# Mutating an antibody Fv against a YCII-related domain-containing protein

The target, a YCII-related domain-containing protein: MPHYLLSVHHGDDNALPPGVDPESVYAAVEAFNQRLVEEGSMVFAGGLMPASTARLAHRGGEVTEGPKVQADEYMGGFWVVDVPDDQAALELAKAAVATGCSWAIEVRPFQAM

The starting Fv, numbered sequentially along each chain: VH: QVQLVQSGAEVKKPGSSVKVSCKASGGESNNKIISWVRQAPGQGLEWMGWIVIFNGITNYAQKFQGRVIITADESSNTAYMELNSLKSEDTAVYYCAKIVFKGESFFSFGYYRYFDIWGQGTMVTVSS VL: DIVLTQTPLSLPVSLGDQASISCRSSQSLLYSNGNNYLHWYLQKPGQSPKLLIYKASDRASGVPDRFSGSGSGTDFTLKISRVEAEDLGVYFCSQSYSPSKFTFGAGTKLELK

The two are predicted to dock like this:
């Protein structure tokens, strides 16, 4: 089955919106992750450190600080899922949004192996 | 400090349903994760499931899947546990308990989770 | 499911005795982050359970230092260095290793001889 990247984007420092209880979001994400494992859809998932910790390795060997592109939001985490098609991937993305982890989940198919 | 207050004792006939409430009050956070755990007379503790109050997301123990329905009312900060098709073996004290989730990132499987505050318990007796 | 086996099921003591309670897991509770996902609860007669120890060895707030937890992987021990009357009741171990799932040991009743 094809693979899809479901990604979470946040503003600076990966902060959750004000008024959202992080422990409740963590519990909801854990329940979602458990669903993915039980359905056989989970390939990999990970959280990223804030974009402020990013480094750029340039041609010529120089390393500089900061994200590649200045933006309002940066990727803070992701799931790689194995599902039959775009519709299945979008249904999982809707479930991920319902956890409260992000306002939206970006869904991108992987290139064929 | 968080307090959990449960509804009163119930006596039920086999085949009926029971719905127990658990009201959370106090503490530093208005959002709670509530678990249900039961204890048959003279027996150990048995986890049934939990709910995130603010968005209603649940997780159930496999044994109770299809028989238990856990719900919440965010406005009253109350969780409910409904157990259907009662049998005499369901005679137990039903506890609610607040879960603590601690972790270092969104996607880490390194969360510690345990029950730090328990309700007073609700005796449910199922007898013919 | 992860099975927790407690021994003994009943532990008669005199006040001032040292007590030791064992919990054995059907699989390792040691996660890759170095934490053991095993916890201990005390249920005093007529009361709800209360947390004593989390992560195998960390005392909960307000728990006297006569309580200590130890062990790793599959074998865990709760010790009481000097039993007091307020320590009588049933002790349960619990695991939270499985994401979003919990199981308990059968309990050990600490009671006067």

All structures and binding changes here are computed predictions, not measurements.

## Mutant 1

Heavy-chain Phe101 touches target Glu23, Ala27 and Glu30, and Phe106 touches target His10, Leu16 and Tyr26. Do p.Phe101Trp and p.Phe106Ile reduce affinity?

Prediction: No, they raise it, and this becomes the current lead. Trp101 keeps a backbone hydrogen bond to target Glu23 and adds packing against Glu23 and Tyr26. Ile106 meets target Val8, Tyr26, Val29 and Cys101. The larger ring, the branched side chain or both may fit better.

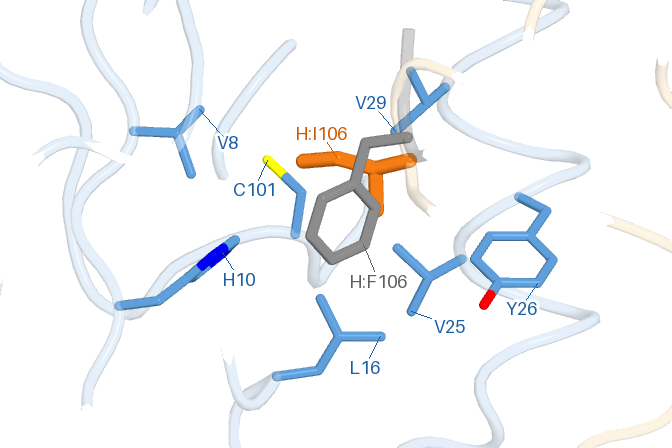
Heavy-chain p.Phe106Ile near target Val8, Tyr26 and Val29, with the old side chain gray, the new orange and the target blue. Dashes in these pictures mark polar contacts in a single prediction; the discussion ignores those that don't recur across predictions.

## Mutant 2

Heavy-chain Ser29 and Ser105 graze target Asp21 and Tyr26 respectively, and light-chain Pro99 touches target Glu30. Does heavy-chain p.Ser29Tyr and p.Ser105Asn plus light-chain p.Pro99Ile outperform the current lead?

Prediction: Yes, and all three carry forward. Tyr29 covers target Val20, Asp21 and Pro22, while Ile99 spans target Glu30, Ala31 and Gln34. Asn105 stays peripheral, so the other two probably contribute more by burying extra surface.

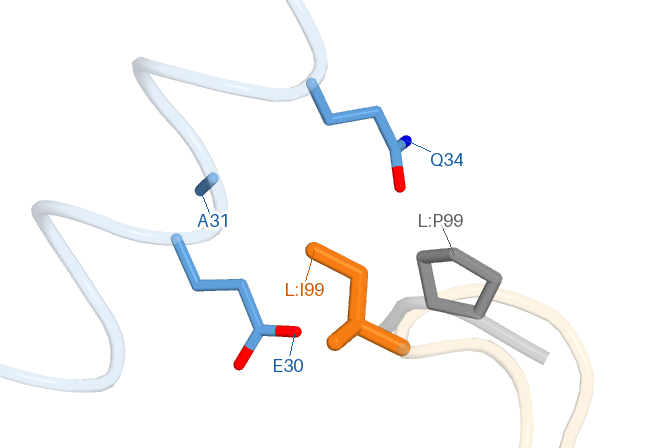
Light-chain p.Pro99Ile near target Glu30, Ala31 and Gln34, the old binder overlaid on the new pose.

## Mutant 3

Heavy-chain Tyr29 covers target Val20 to Pro22, while Trp101 and Tyr111 both touch target Tyr26 and Glu30. Is binding gained or reduced with p.Tyr29His, p.Trp101Ile and p.Tyr111Gly?

Prediction: Greatly reduced, with no reliable pose. Stripping two aromatic rings from the target helix is a plausible cause.

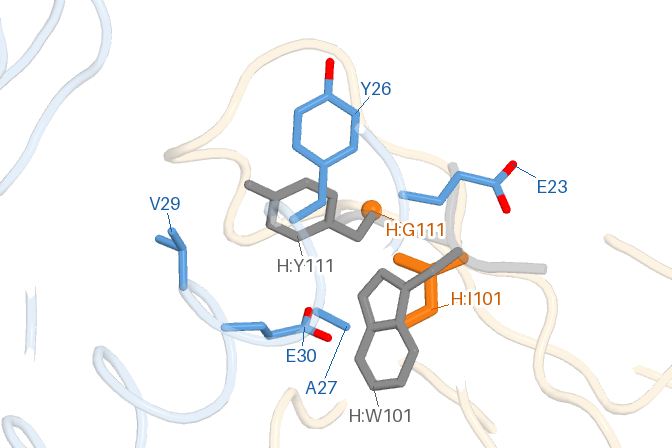
Heavy-chain p.Trp101Ile and p.Tyr111Gly near target Glu23, Tyr26 and Glu30.

## Mutant 4

Heavy-chain Tyr29 lies against target Asp21 and its neighbours, and Arg113 forms a salt bridge with target Glu30. Do p.Tyr29Phe and p.Arg113Ser reduce affinity?

Prediction: Yes, sharply. The binder cannot be confidently placed. Losing the charge pair is a likely cost, though the missing tyrosine hydroxyl may also matter.

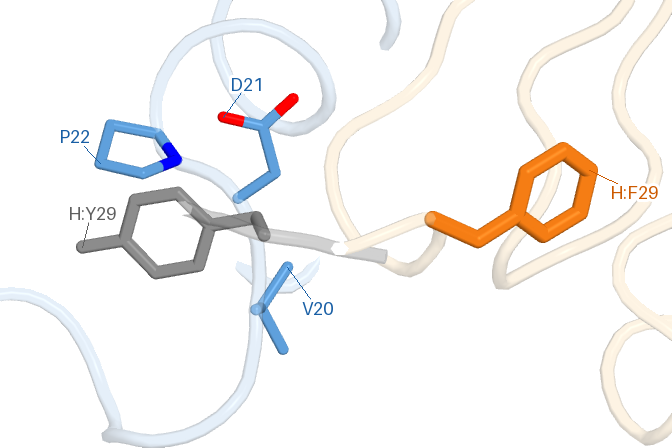
Heavy-chain p.Tyr29Phe, overlaid on the earlier pose, near target Val20, Asp21 and Pro22.

## Mutant 5

Heavy-chain Phe54 rests on target Val20 and Thr99, and Asn105 skims target Tyr26. Does the p.Phe54Arg and p.Asn105Gly mutant outperform the current lead?

Prediction: No, it falls far short and has no dependable pose. Charged arginine may suit this patch poorly, and glycine may loosen CDR-H3.

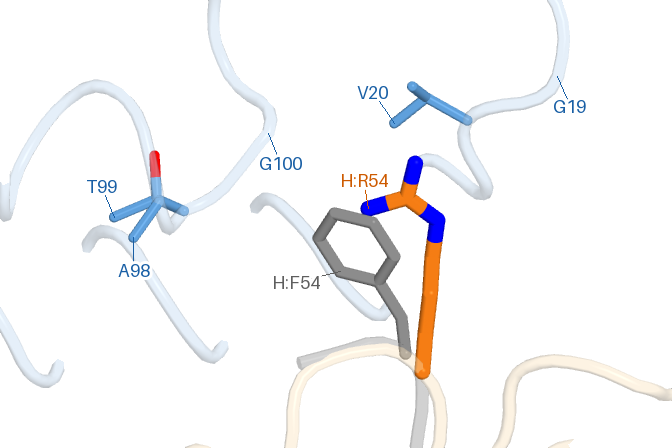
Heavy-chain p.Phe54Arg near target Val20, Thr99 and Gly100.

## Mutant 6

Heavy-chain Tyr29 covers target Val20 to Pro22, Glu104 grazes target Tyr26, and Arg113 pairs with target Glu30. Is binding gained or reduced with p.Tyr29Lys, p.Glu104Ile and p.Arg113Lys?

Prediction: Greatly reduced. Lys113 keeps the salt bridge and Ile104 remains marginal, but Lys29 finds no lasting contact. Lost ring packing is the clearest suspect, though it is not tested alone.

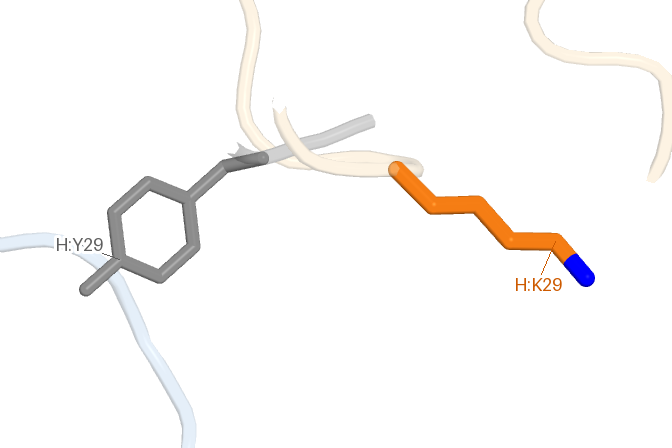
Heavy-chain p.Tyr29Lys, the old binder overlaid on the new pose, with no target residue near enough to draw.

## Mutant 7

Heavy-chain Ile33 touches target Glu23, Ser24 and Ala27, and Asn59 just reaches target Gln34. Do p.Ile33Val and p.Asn59Gln reduce affinity?

Prediction: No, they leave it about the same, and neither is kept. The shorter Val33 loses target Glu23, while the longer Gln59 hydrogen-bonds to target Gln34. The effects may cancel or both be small.

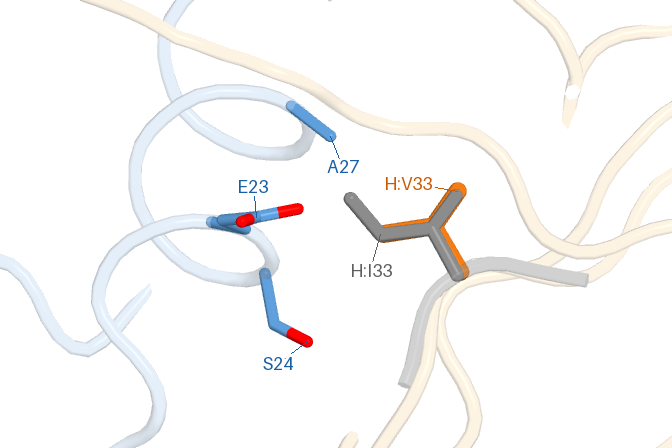
Heavy-chain p.Ile33Val near target Glu23, Ser24 and Ala27.

## Mutant 8

Heavy-chain Lys32 skims target Asp21 and Ser24, Phe54 rests on target Val20 and Thr99, and heavy-chain Ile99 grazes target Glu23. Does combining p.Lys32Gly, p.Phe54Ala and p.Ile99Val outperform the current lead?

Prediction: No, it underperforms badly, and its placement is uncertain. Alanine probably cannot replace the ring's packing, and glycine may unsettle CDR-H1.

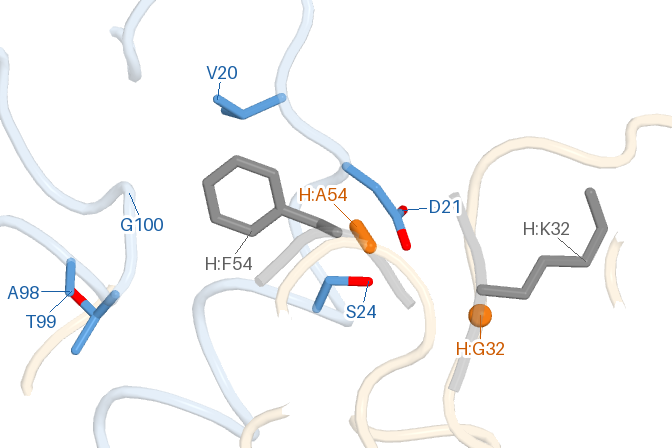
Heavy-chain p.Phe54Ala and p.Lys32Gly near target Val20, Asp21, Ser24 and Thr99.

## Mutant 9

Heavy-chain Val52 and Ile57 touch target Ser24 and Ala28 respectively, while light-chain Tyr97 makes no consistent contact. Is binding gained or reduced with heavy-chain p.Val52Ile and p.Ile57Met plus light-chain p.Tyr97Leu?

Prediction: Gained, making this the current lead. Ile52 spans target Ser24, Ala27 and Ala28, Met57 retains target Ala28, and Leu97 stays unengaged. Isoleucine's extra carbon plausibly fills space over these small helix residues, though the other mutations may contribute.

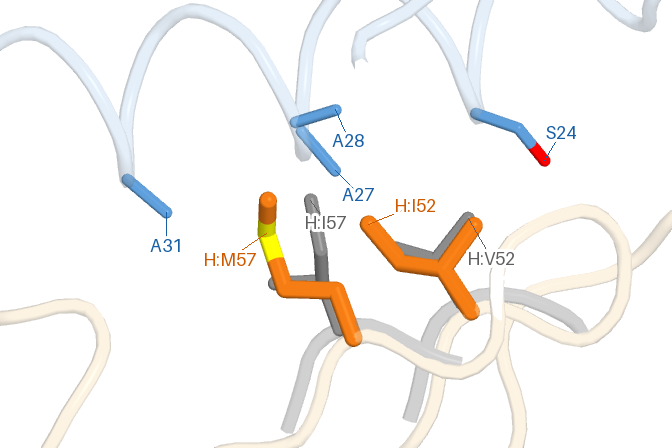
Heavy-chain p.Val52Ile and p.Ile57Met near target Ser24, Ala27 and Ala28.

## Mutant 10

Heavy-chain Tyr29 covers target Val20 to Pro22, while Ile52 and Trp101 meet the target helix around Ala27. Do p.Tyr29Ser, p.Ile52Val and p.Trp101Phe reduce affinity?

Prediction: Yes, severely, leaving no trustworthy pose. Each restores a smaller starting residue and probably sacrifices packing. That is an incomplete explanation, since the starting Fv docks with all three.

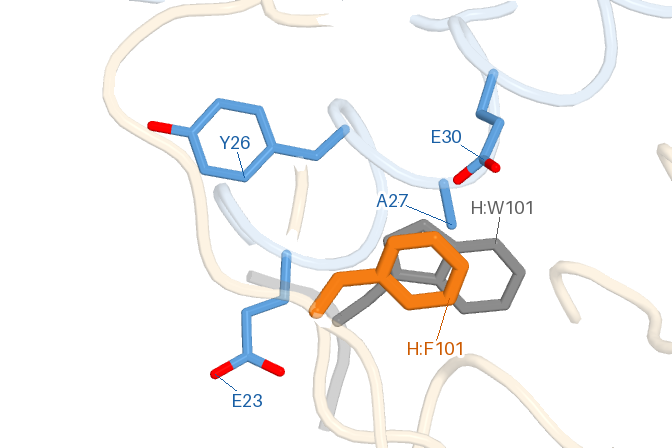
Heavy-chain p.Trp101Phe near target Glu23, Tyr26, Ala27 and Glu30.

## Mutant 11

Heavy-chain Trp101 hydrogen-bonds to target Glu23 and Glu30, and Gly103 skims target Tyr26. Light-chain Ile99 touches target Glu30, Ala31 and Gln34. Does heavy-chain p.Trp101Leu and p.Gly103Phe plus light-chain p.Ile99Glu outperform the current lead?

Prediction: No, it does far worse, with no clear binding mode. Leucine lacks the indole's hydrogen-bond donor, and the new glutamate may repel target Glu30.

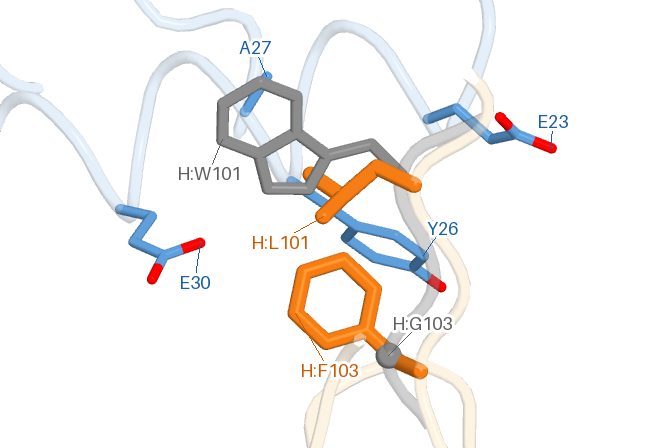
Heavy-chain p.Trp101Leu and p.Gly103Phe, overlaid on the earlier pose, near target Glu23, Tyr26 and Glu30.

## Mutant 12

Heavy-chain Tyr29 lies against target Asp21, Trp101 hydrogen-bonds to target Glu30, and Phe107 nestles against target strands at Val8, Ala45 to Gly47 and Gly77 to Trp79. Is binding gained or reduced with p.Tyr29Phe, p.Trp101Phe and p.Phe107Tyr?

Prediction: Greatly reduced, and the pose is unresolved. Possible costs include burying a hydroxyl in a largely nonpolar pocket and losing the indole's hydrogen bond.

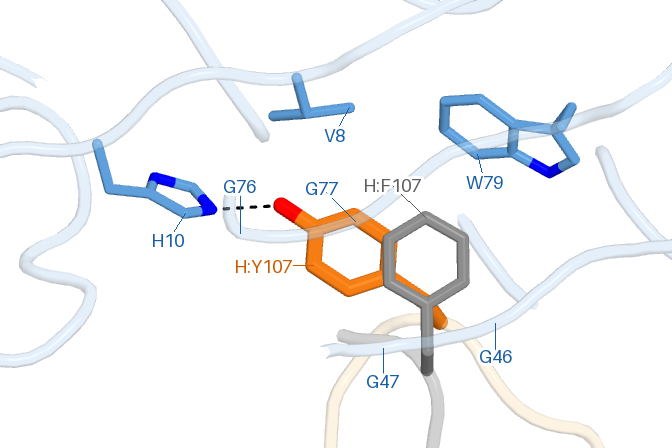
Heavy-chain p.Phe107Tyr near target Val8, Gly46, Gly77 and Trp79.

## Mutant 13

Heavy-chain Phe107 fills that strand pocket, while heavy-chain Arg113 and light-chain Ile99 both contact target Glu30. Do heavy-chain p.Phe107Ile and p.Arg113Tyr plus light-chain p.Ile99Val reduce affinity?

Prediction: Yes, steeply, and no convincing complex emerges. Tyrosine cannot form the salt bridge, and branched isoleucine may fit the glycine-lined pocket less well than a flat ring.

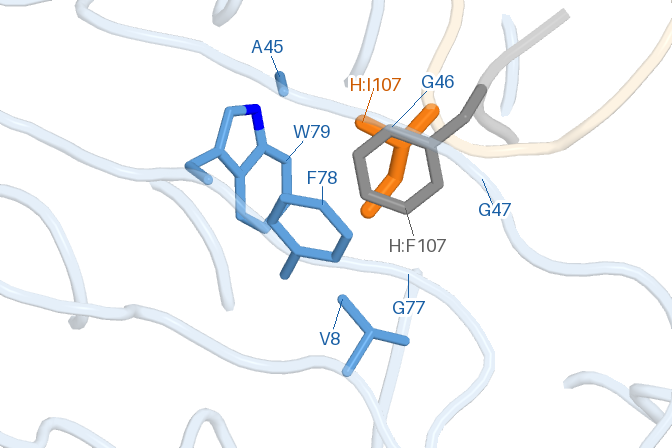
Heavy-chain p.Phe107Ile near target Val8, Gly46, Gly47 and Trp79.

## Mutant 14

Heavy-chain Phe54 touches target Val20, Ser24, Thr99 and Gly100. Heavy-chain Gly103 and light-chain Ser100 graze target Tyr26 and Gln34 respectively. Does heavy-chain p.Phe54Tyr and p.Gly103Asn plus light-chain p.Ser100Leu outperform the current lead?

Prediction: No, it underperforms by a wide margin. Tyr54 hydrogen-bonds to the target backbone at Thr99 and Gly100, Asn103 meets target Tyr26, and Leu100 reaches target Gln34, Arg35 and Glu38. However, target Val20 loses heavy-chain residues 29 and 54, target Tyr26 loses heavy-chain Tyr111, and heavy-chain Lys102's salt bridge to target Glu23 breaks. These losses may outweigh the additions.

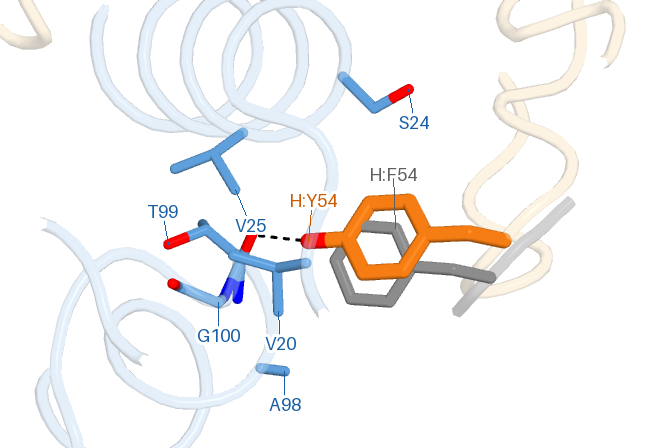
Heavy-chain p.Phe54Tyr near target Val20, Ser24, Thr99 and Gly100.

## Mutant 15

Heavy-chain Asn31 skims the target around Asp21, Phe54 sits between target Val20 and Thr99, and light-chain Ile99 touches target Glu30, Ala31 and Gln34. Is binding gained or reduced with heavy-chain p.Asn31Asp and p.Phe54Asp plus light-chain p.Ile99Phe?

Prediction: Greatly reduced, without a reliable pose. The acidic target surface may repel the aspartates, compounding the loss of Phe54's ring.

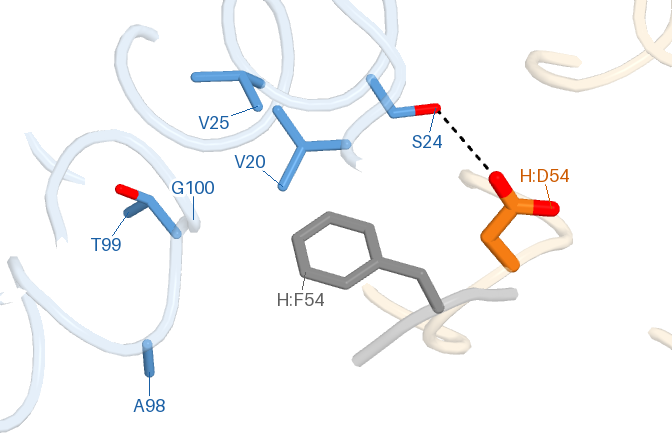
Heavy-chain p.Phe54Asp near target Val20, Ser24 and Thr99.

## Which design comes out best?

Mutant 9, which also carries the mutations of mutants 1 and 2, is predicted to bind far better than the starting Fv. Its interface is modelled with moderate confidence.

Its sequence: VH: QVQLVQSGAEVKKPGSSVKVSCKASGGEYNNKIISWVRQAPGQGLEWMGWIIIFNGMTNYAQKFQGRVIITADESSNTAYMELNSLKSEDTAVYYCAKIVWKGENIFSFGYYRYFDIWGQGTMVTVSS VL: DIVLTQTPLSLPVSLGDQASISCRSSQSLLYSNGNNYLHWYLQKPGQSPKLLIYKASDRASGVPDRFSGSGSGTDFTLKISRVEAEDLGVYFCSQSLSISKFTFGAGTKLELK

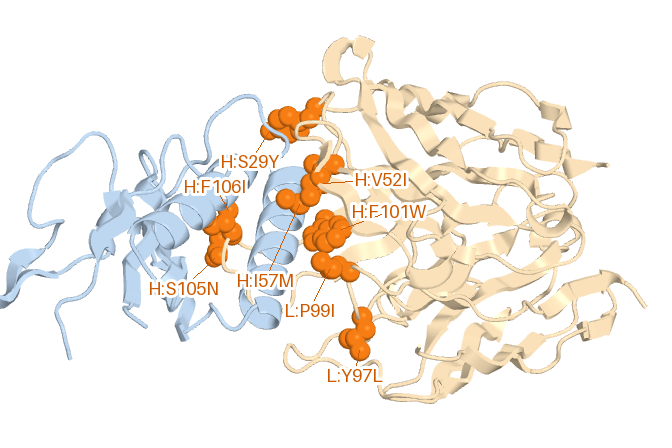
The final complex, with the target pale blue, the binder pale orange and side chains that differ from the start as orange spheres.

## What does this target want from a binder?

The predictions favor broad, mostly nonpolar packing. On the heavy chain, that means aromatic Tyr29 and Phe54 around target Val20, aliphatic Ile33, Ile52 and Met57 over the helix's small residues, and Trp101 and Tyr111 against target Tyr26. Heavy-chain Ile106 and Phe107 reach the strands, and light-chain Ile99 extends coverage along the helix. Positive heavy-chain Lys102 and Arg113 complement target Glu23 and Glu30.

The predictions disfavor mutants that shrink the contacting rings, put charge at heavy-chain 29 or 54, add hydroxyls to heavy-chain Phe54 or Phe107, replace heavy-chain Arg113, or bring acids near the target's own. Every mutant combines mutations, so these single-position preferences remain inferences.